Reading the interface between an antibody Fv and a Streptomyces ferredoxin

The target is a ferredoxin from Streptomyces: MSGRPDADRDTSAAAPESGAGTQTWRVRVDATACMGTGICAGVAPGRFRVRDGVSHPTDEFVPPTQQVVDAAESCPLEAISVTHRDTGARIAPEE

The starting binder is an antibody Fv: VH: QVQLVQSGAEVKKPGASVKVSCKASGYIFAYFLSHWVRQAPGQGLEWMGYILPHKGSTKYNEKFKGKATMTSDTSASTAYMELSSLRSDDTAVYYCARADSYTNAFLYWGQGTTVTVSS VL: DIVMTQSPSTLSASVGDRVTITCKASQSIDYYLAWYQQKPGKAPKLLISDASSLDSGVPSRFSGSGSGTEFTLTISSLQPDDFATYFCQQKYDASRTFGQGTKLEIK

Predicted complex (target, then binder):
């Protein structure tokens, strides 16, 4: 089972962002609501991966990306949320 | 366990339409994309599109817009693909497929439905 | 669309040979590539996902490598059961595309 290390980058120090600012959206998955169907990875490849029955975003912070909105809107359990990084304002799914 | 069973072979004349079915079992049909793949005789595989039954939303390969219409019946756990205005070059085997949740590769395939269009 | 180009289109080989099939993508697809085997009259069968991860039950003589734009499928010692057509598929974009196929024939 080679390939990339499975360990996520340690972010315990929560280093500030560089200030370049292009990754203005925050992607979260509610693990308690997720069924791991893989819809997110089918709709937004490279932005989500299913592990241990739960979908995980590959990057928590992303540039504005329509496929990420489509994934959030397609989730039957509304487990995916997309918010503005700085304000927390909801971007997807729409209510 | 996951199983996709397609409707039988069809022989049609040019100008007709055909509706292929793909009955799913072993998973919650509404919550997975149903993909369709075409293979003309002696040719390679072409992705045609998908339907998400829960929402009824579709994504089509541009090549097949206006030719193919994908629908589903969640209560019957069945995906459908209708081909309209058939021509001889629509002769092909049509597969339904489902991606594996973990890898996102097409792990599950129907047995294929041969559609033959001849005068 | 992301164009996937396989080479060669046809490959003649003998049992016991080592064979390599190449797949090139028209843009970087990272490691989001799958390989399928297909025998006449049958649906394709998944062999490899994510460029190099063997699917369950696939013999270890099959291996995949590559990332970005260039990928290879290798069969280390060809067996009679391996004569088939092989397809790569990018799964980087939701609009999946396949290579045109490589037919592996007995020499």
């Amino acid at each position: 089972m080679s390939g990339r290390p499975d360990a996520d980058r340690d972010t315990s120090a929560a280093a500030p962002e560089s200030g370049a600012g292009t990754q203005t959206w925050r992607v979260r998955v509610d693990a308690t609501a997720c069924m791991g169907t893989g819809i997110c990875a089918g709709v937004a490849p490279g932005r989500f991966r299913v592990r241990d029955g739960v979908s995980h975003p590959t990057d928590e912070f992303v540039p504005p990306t329509q496929q990420v909105v489509d994934a959030a809107e397609s989730c039957p359990l509304e487990a995916i949320s997309v918010t503005h990084r700085d304000t927390g304002a909801r971007i997807a799914p729409e209510e | 366990q996951v199983q996709l069973v397609q409707s039988g072979a069809e022989v049609k004349k040019p100008g007709a339409s055909v509706k292929v079915s793909c009955k799913a079992s072993g998973y919650i049909f509404a919550y997975f994309l149903s993909h369709w793949v075409r293979q003309a005789p002696g040719q390679g595989l072409e992705w045609m599109g998908y339907i998400l039954p829960h929402k009824g939303s579709t994504k089509y390969n541009e090549k097949f817009k206006g030719k193919a219409t994908m629908t589903s019946d969640t209560s019957a756990s069945t995906a459908y693909m209708e081909l309209s205005s058939l021509r001889s070059d629509d002769t092909a085997v049509y597969y339904c497929a489902r991606a594996d949740s973990y890898t996102n590769a097409f792990l599950y395939w129907g047995q294929g439905t041969t559609v033959t269009v001849s005068s | 669309d992301i164009v996937m180009t396989q080479s060669p289109s046809t490959l003649s080989a003998s049992v016991g040979d080592r064979v390599t099939i190449t797949c090139k993508a028209s843009q970087s697809i990272d490691y989001y590539l799958a390989w399928y085997q297909q025998k006449p009259g049958k649906a394709p069968k998944l062999l490899i996902s994510d460029a190099s991860s063997l699917d369950s039950g696939v013999p270890s003589r099959f291996s995949g490598s590559g990332s970005g734009t260039e990928f290879t499928l290798t069969i280390s010692s060809l067996q009679p059961d391996d004569f088939a057509t092989y397809f790569c598929q990018q799964k980087y974009d939701a609009s999946r595309t396949f290579g045109q196929g490589t037919k592996l024939e007995i020499k």

The site includes a target stretch from Met35 to Gly46, a strand from Arg49 to Arg51 with the loop after it, and a patch from Glu73 to Leu77. Binder residues are marked HC for the heavy chain or LC for the light chain, and unmarked residues belong to the target. Numbering runs sequentially along each chain, without an antibody scheme. All structures and binding effects here are computed, and none is measured at the bench. Each mutant is made from and compared with the template, meaning the best design so far.

HC His54Phe, in CDR-H2, is predicted to bind better than the starting design. Both rings rest against the target's Pro76, but phenylalanine offers a less polar face, which plausibly suits the hydrocarbon ring of proline. The backbone of HC Tyr102 also gains a hydrogen bond to Arg51. This mutant becomes the template.

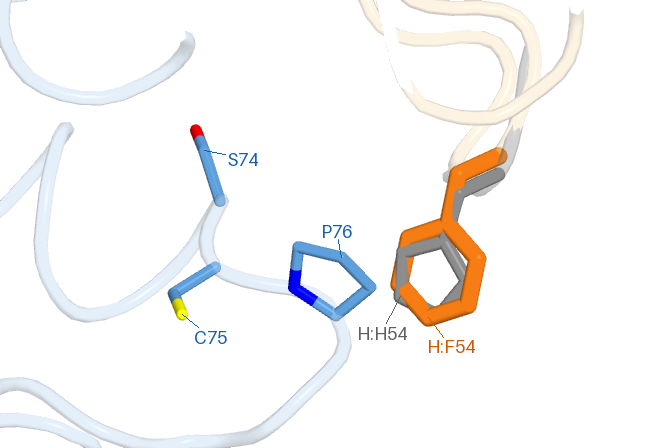
HC His54Phe is shown with the old side chain in gray, the new one in orange, and target Ser74, Cys75 and Pro76 in blue. Each close-up shows one of several predicted models, with close polar atoms joined by dashes; the text counts only contacts that most of the models share.

LC Lys91Met, in CDR-L3, is computed to be neutral, so the template stays. Lysine only grazes Pro45, and methionine lies just as loosely near Pro45 and Gly46. Although contacts shift elsewhere, this position seems too peripheral for its charge to matter much.

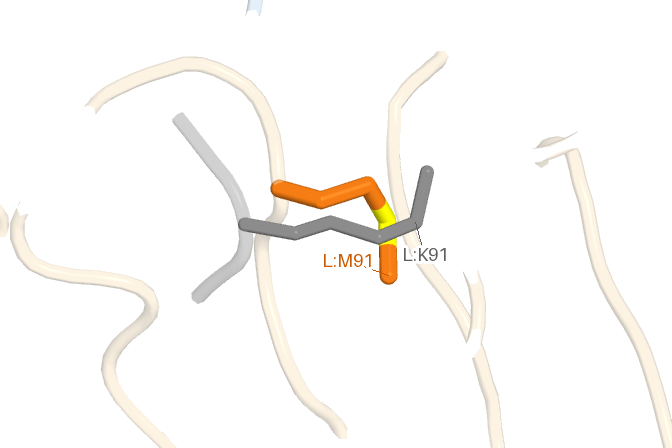
LC Lys91Met is shown with no target residue close enough to draw.

LC Ala94Lys, also in CDR-L3, is predicted to bind far worse. Alanine sits against Pro45, whereas the lysine mutant cannot be placed reliably on the target. A long, charged side chain may be hard to accommodate where a methyl group fits.

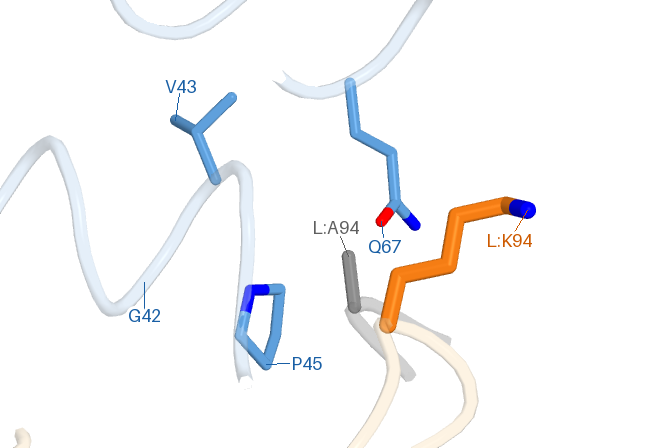
LC Ala94Lys appears with target Gly42, Val43, Pro45 and Gln67.

In CDR-H3, HC Asn104Arg is computed to be strongly unfavorable. Asparagine both touches Ala41 and hydrogen-bonds to its backbone, and with arginine no dependable binding arrangement emerges. Arginine can donate hydrogen bonds too, but it is probably too long to replace a short amide at such close range.

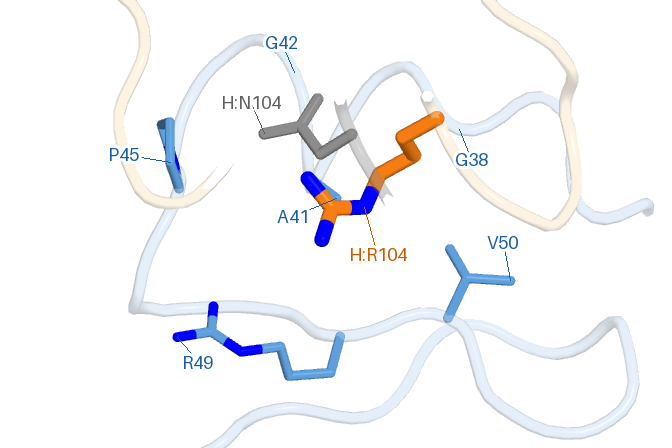
HC Asn104Arg is drawn with target residues including Ala41, Gly42 and Arg49.

HC Ser101His, in the same loop, is predicted to bind much worse. In the template, serine hydrogen-bonds to the backbone of Thr37, while histidine merely brushes Gly36, Thr37, Gly38 and Val50. HC Tyr102 also loses its hold on Arg51, and the HC Tyr31 backbone loses its bond to Thr37. The ring may fit poorly enough to unsettle its neighbors.

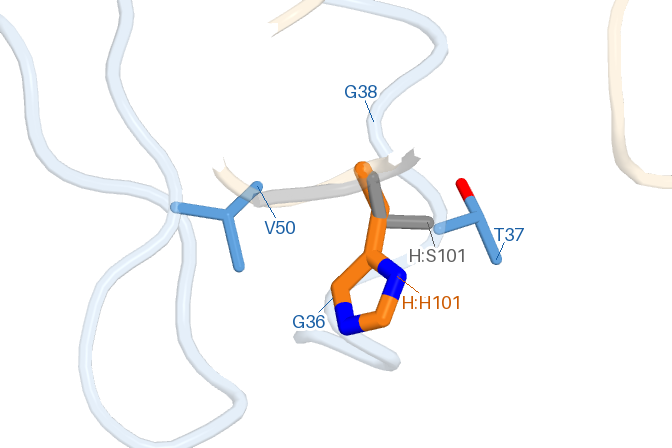
HC Ser101His is shown beside target Gly36, Thr37, Gly38 and Val50.

The CDR-L1 mutation LC Tyr32Arg is computed to be unfavorable. It trades packing against Gly46 for a hydrogen bond to the Pro45 backbone, and the bonds from HC Tyr31 to Thr37 and LC Asp93 to Gln67 disappear. One possibility is that the new bond does not repay the cost of drawing a charged group away from water.

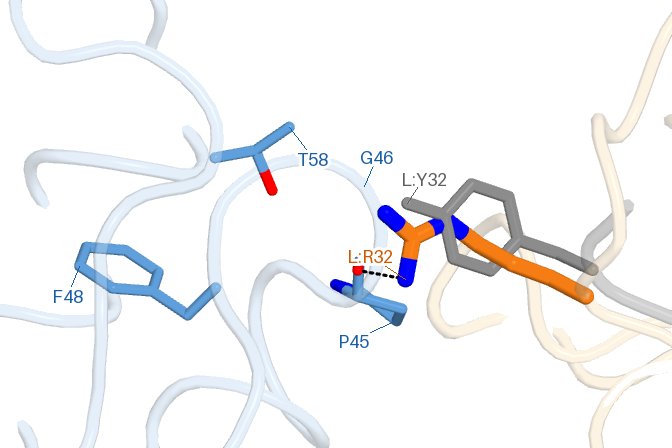
LC Tyr32Arg appears with target Pro45, Gly46, Phe48 and Thr58.

With HC Ser101Gly, the Fv is predicted to bind far worse. The hydroxyl that bonds to the Thr37 backbone is gone, and the modelled complex is too uncertain to interpret. Glycine leaves no side chain to meet the target and may also make CDR-H3 too flexible.

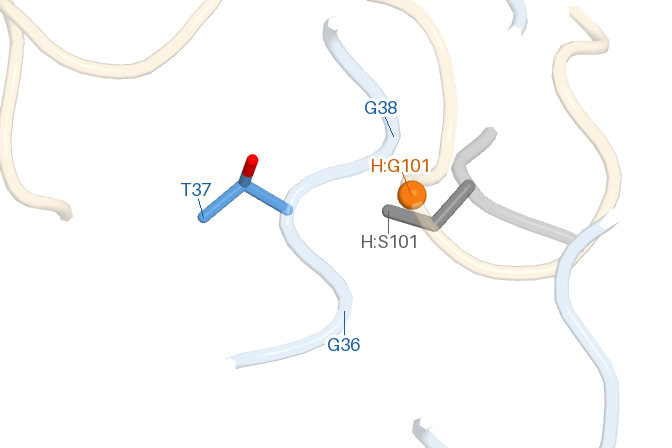
HC Ser101Gly is drawn next to target Gly36, Thr37 and Gly38.

HC Ser101Ile leaves predicted binding about the same, and the template keeps serine. Isoleucine packs against Thr37 in place of the hydrogen bond, while HC Tyr102 shifts its contact from Arg51 to Val50. Taken with histidine and glycine, this suggests that the position needs a firm contact with Thr37, which can be either polar or nonpolar.

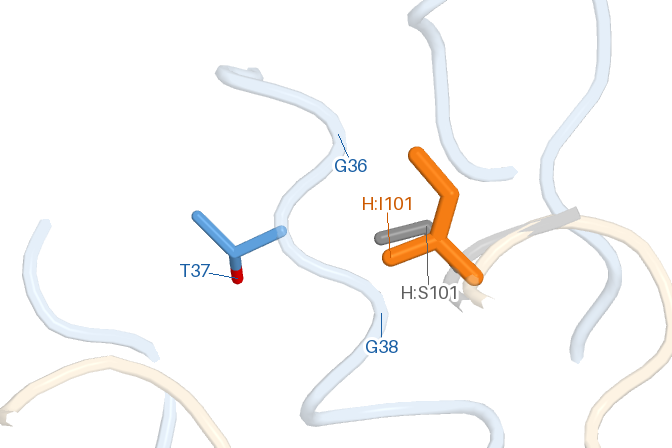
HC Ser101Ile is shown with target Gly36, Thr37 and Gly38.

HC Leu33Phe, in CDR-H1, is computed to be highly unfavorable. Leucine nestles against Gly42 and Val43 in a target helix, but the mutant has no trustworthy placement. Both side chains are hydrophobic, so the likelier problem is the size and rigidity of the ring.

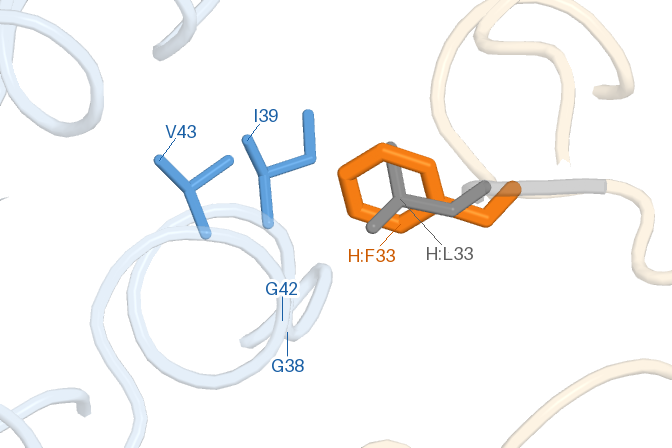
HC Leu33Phe appears beside target Gly38, Ile39, Gly42 and Val43.

LC Ala94Leu is predicted to bind worse. Leucine keeps the Pro45 contact and reaches Gln67, yet HC Tyr31 loses its bond to Thr37 and HC Tyr102 lets go of Arg51. Since lysine also fares poorly, extra bulk here may shift the whole Fv at the expense of other contacts.

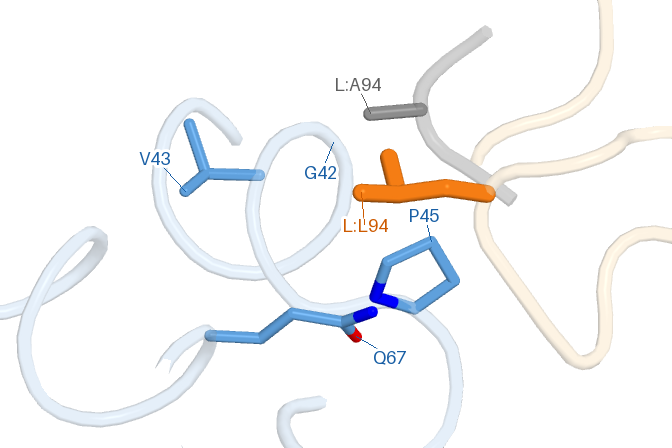
LC Ala94Leu is drawn with target Gly42, Val43, Pro45 and Gln67.

LC Tyr32Thr is computed to make little difference and is not carried forward. Threonine gives up the Gly46 packing and finds no lasting contact, so the ring appears dispensable. The same outlying hydrogen bonds vanish as with arginine at this position, so their loss alone cannot explain arginine's penalty.

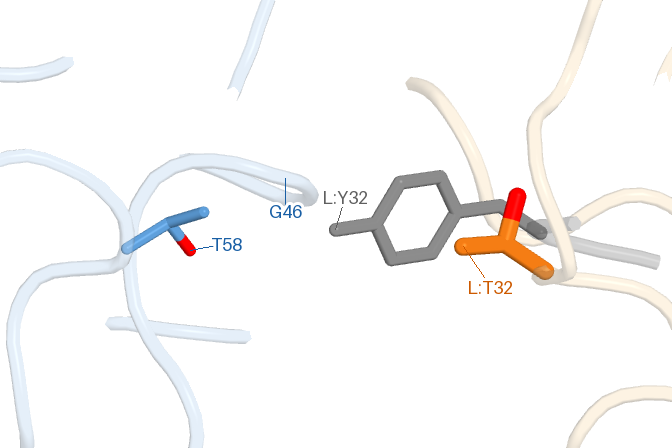
LC Tyr32Thr is shown near target Gly46 and Thr58.

Next door in CDR-L1, LC Tyr31Trp is predicted to bind about as well as the template, which is retained. Tyrosine hydrogen-bonds to Arg49 in the starting design but only skims it in the template, and tryptophan makes no consistent contact. A larger ring presumably adds little when it does not engage the target.

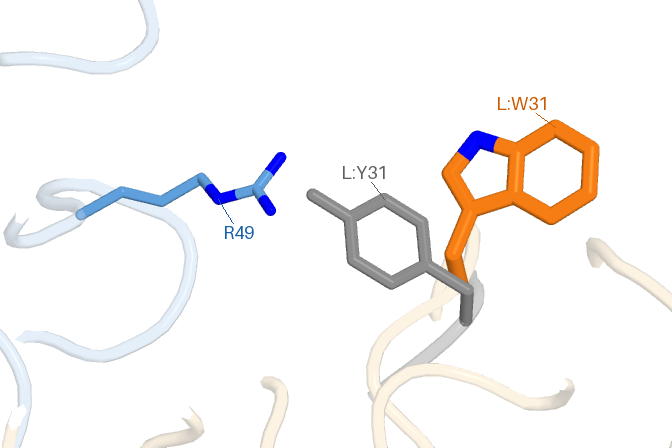
LC Tyr31Trp appears with target Arg49.

HC Phe32His, in CDR-H1, is computed to be favorable. Histidine preserves the packing against Thr37 and adds a hydrogen bond to that residue's backbone, which a phenyl ring cannot make. This apparently outweighs losing the bonds from HC Tyr31 to Thr37 and LC Asp93 to Gln67. The template now carries HC Phe32His + HC His54Phe.

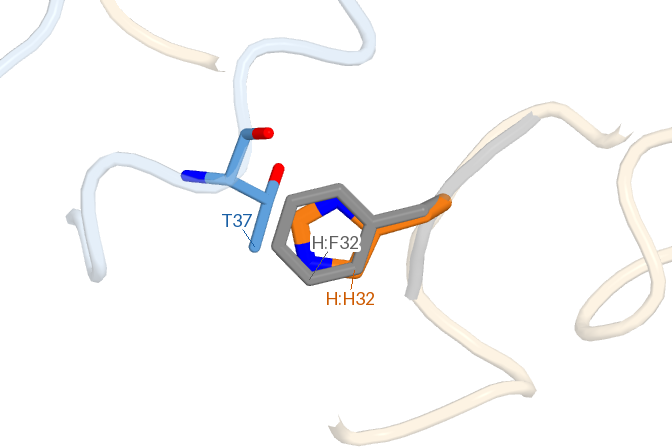
HC Phe32His is drawn beside target Thr37.

HC Tyr102Glu, in CDR-H3, is predicted to bind better. In this template tyrosine lies against Val50, whereas glutamate runs along both Val50 and Arg51 and hydrogen-bonds to the Asp52 backbone. Its negative charge comes close to that of Asp52, normally a liability, but the new bond and perhaps the nearby positive Arg51 seem to more than compensate. The mutation joins the template.

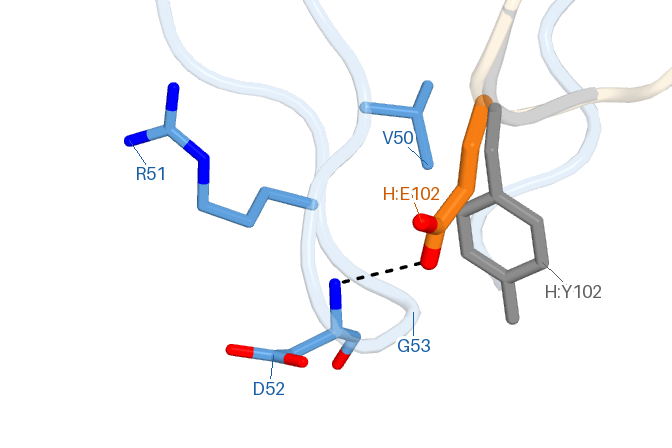
HC Tyr102Glu is shown with target Val50, Arg51, Asp52 and Gly53.

Back in CDR-H1, HC Tyr31Leu is computed to be unfavorable. Tyrosine spans Met35, Thr37 and Pro76, while leucine no longer reaches Met35. The bond from LC Asp93 to Gln67 returns, but apparently does not make up for the reduced coverage.

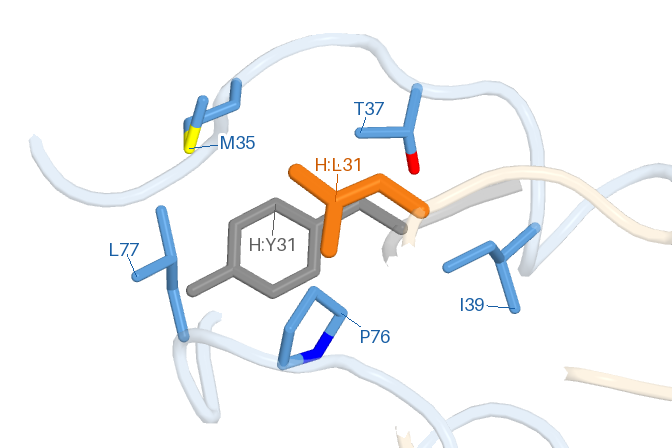
HC Tyr31Leu appears with target residues including Met35, Thr37 and Pro76.

The HC Phe54Ile mutant is predicted to bind worse. Isoleucine still touches Pro76, and HC Lys55 gains a contact with Ser74, so the contacts alone do not explain the result. A flat, nonpolar ring may simply match proline better than a branched chain does.

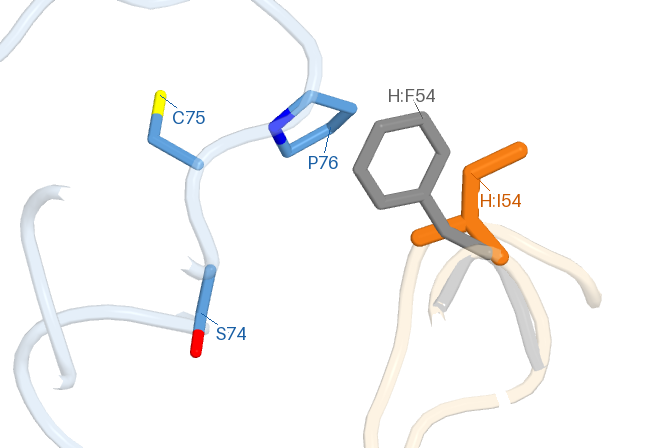
HC Phe54Ile is drawn with target Ser74, Cys75 and Pro76.

HC Tyr31Trp is computed to be neutral, and tyrosine stays. Tryptophan covers Met35, Thr37 and Pro76 as tyrosine does, and extends to Leu77 without evident gain. Alongside the leucine result, this suggests that an aromatic ring broad enough to reach Met35 is sufficient.

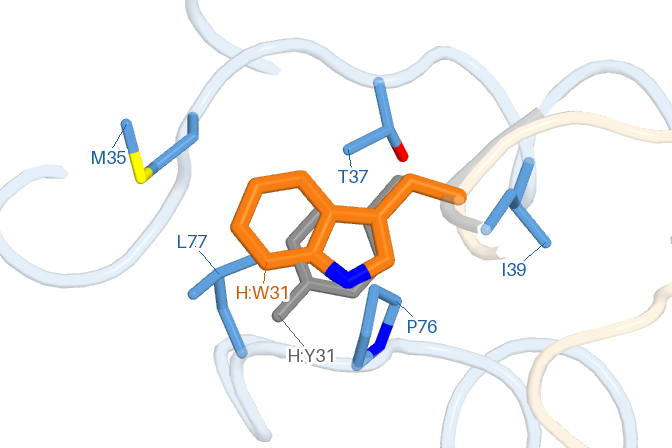
HC Tyr31Trp is shown beside target Met35, Thr37, Ile39, Pro76 and Leu77.

The best design overall is HC Phe32His + HC His54Phe + HC Tyr102Glu. It is predicted to bind far better than the start, with a confidently modelled interface.

Its sequence is: VH: QVQLVQSGAEVKKPGASVKVSCKASGYIFAYHLSHWVRQAPGQGLEWMGYILPFKGSTKYNEKFKGKATMTSDTSASTAYMELSSLRSDDTAVYYCARADSETNAFLYWGQGTTVTVSS VL: DIVMTQSPSTLSASVGDRVTITCKASQSIDYYLAWYQQKPGKAPKLLISDASSLDSGVPSRFSGSGSGTEFTLTISSLQPDDFATYFCQQKYDASRTFGQGTKLEIK

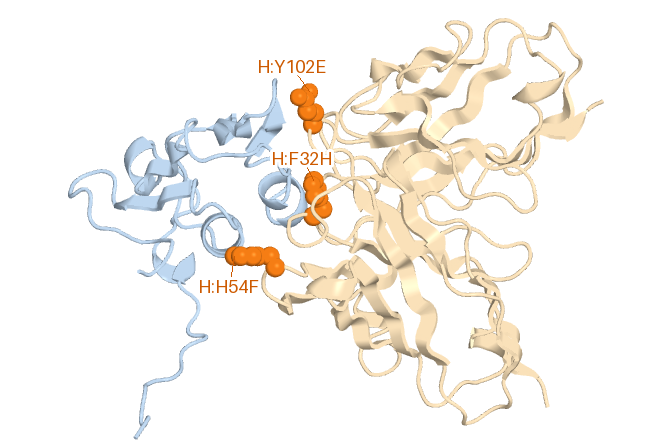
The whole final complex shows the target in pale blue and the binder in pale orange, with the side chains of HC Phe32His + HC His54Phe + HC Tyr102Glu as orange spheres.

Against this ferredoxin, the predictions favor an interface carried mainly by the heavy chain, with polar side chains that reach the target's backbone: HC His32 and HC Ser101 at Thr37, HC Asn104 at Ala41, and HC Glu102 at Asp52. Isoleucine can stand in at HC 101. Around Pro76 they favor aromatic rings, with phenylalanine at HC 54 and tyrosine or tryptophan at HC 31, and they disfavor the branched replacements tried there.

The predictions also favor keeping leucine at HC 33 against Gly42 and alanine at LC 94 against Pro45. They argue against extra bulk at those positions, arginine at HC 104 or LC 32, and glycine or histidine at HC 101. The light chain otherwise looks more forgiving, accepting tryptophan at LC 31, threonine at LC 32 or methionine at LC 91 with little change in predicted binding.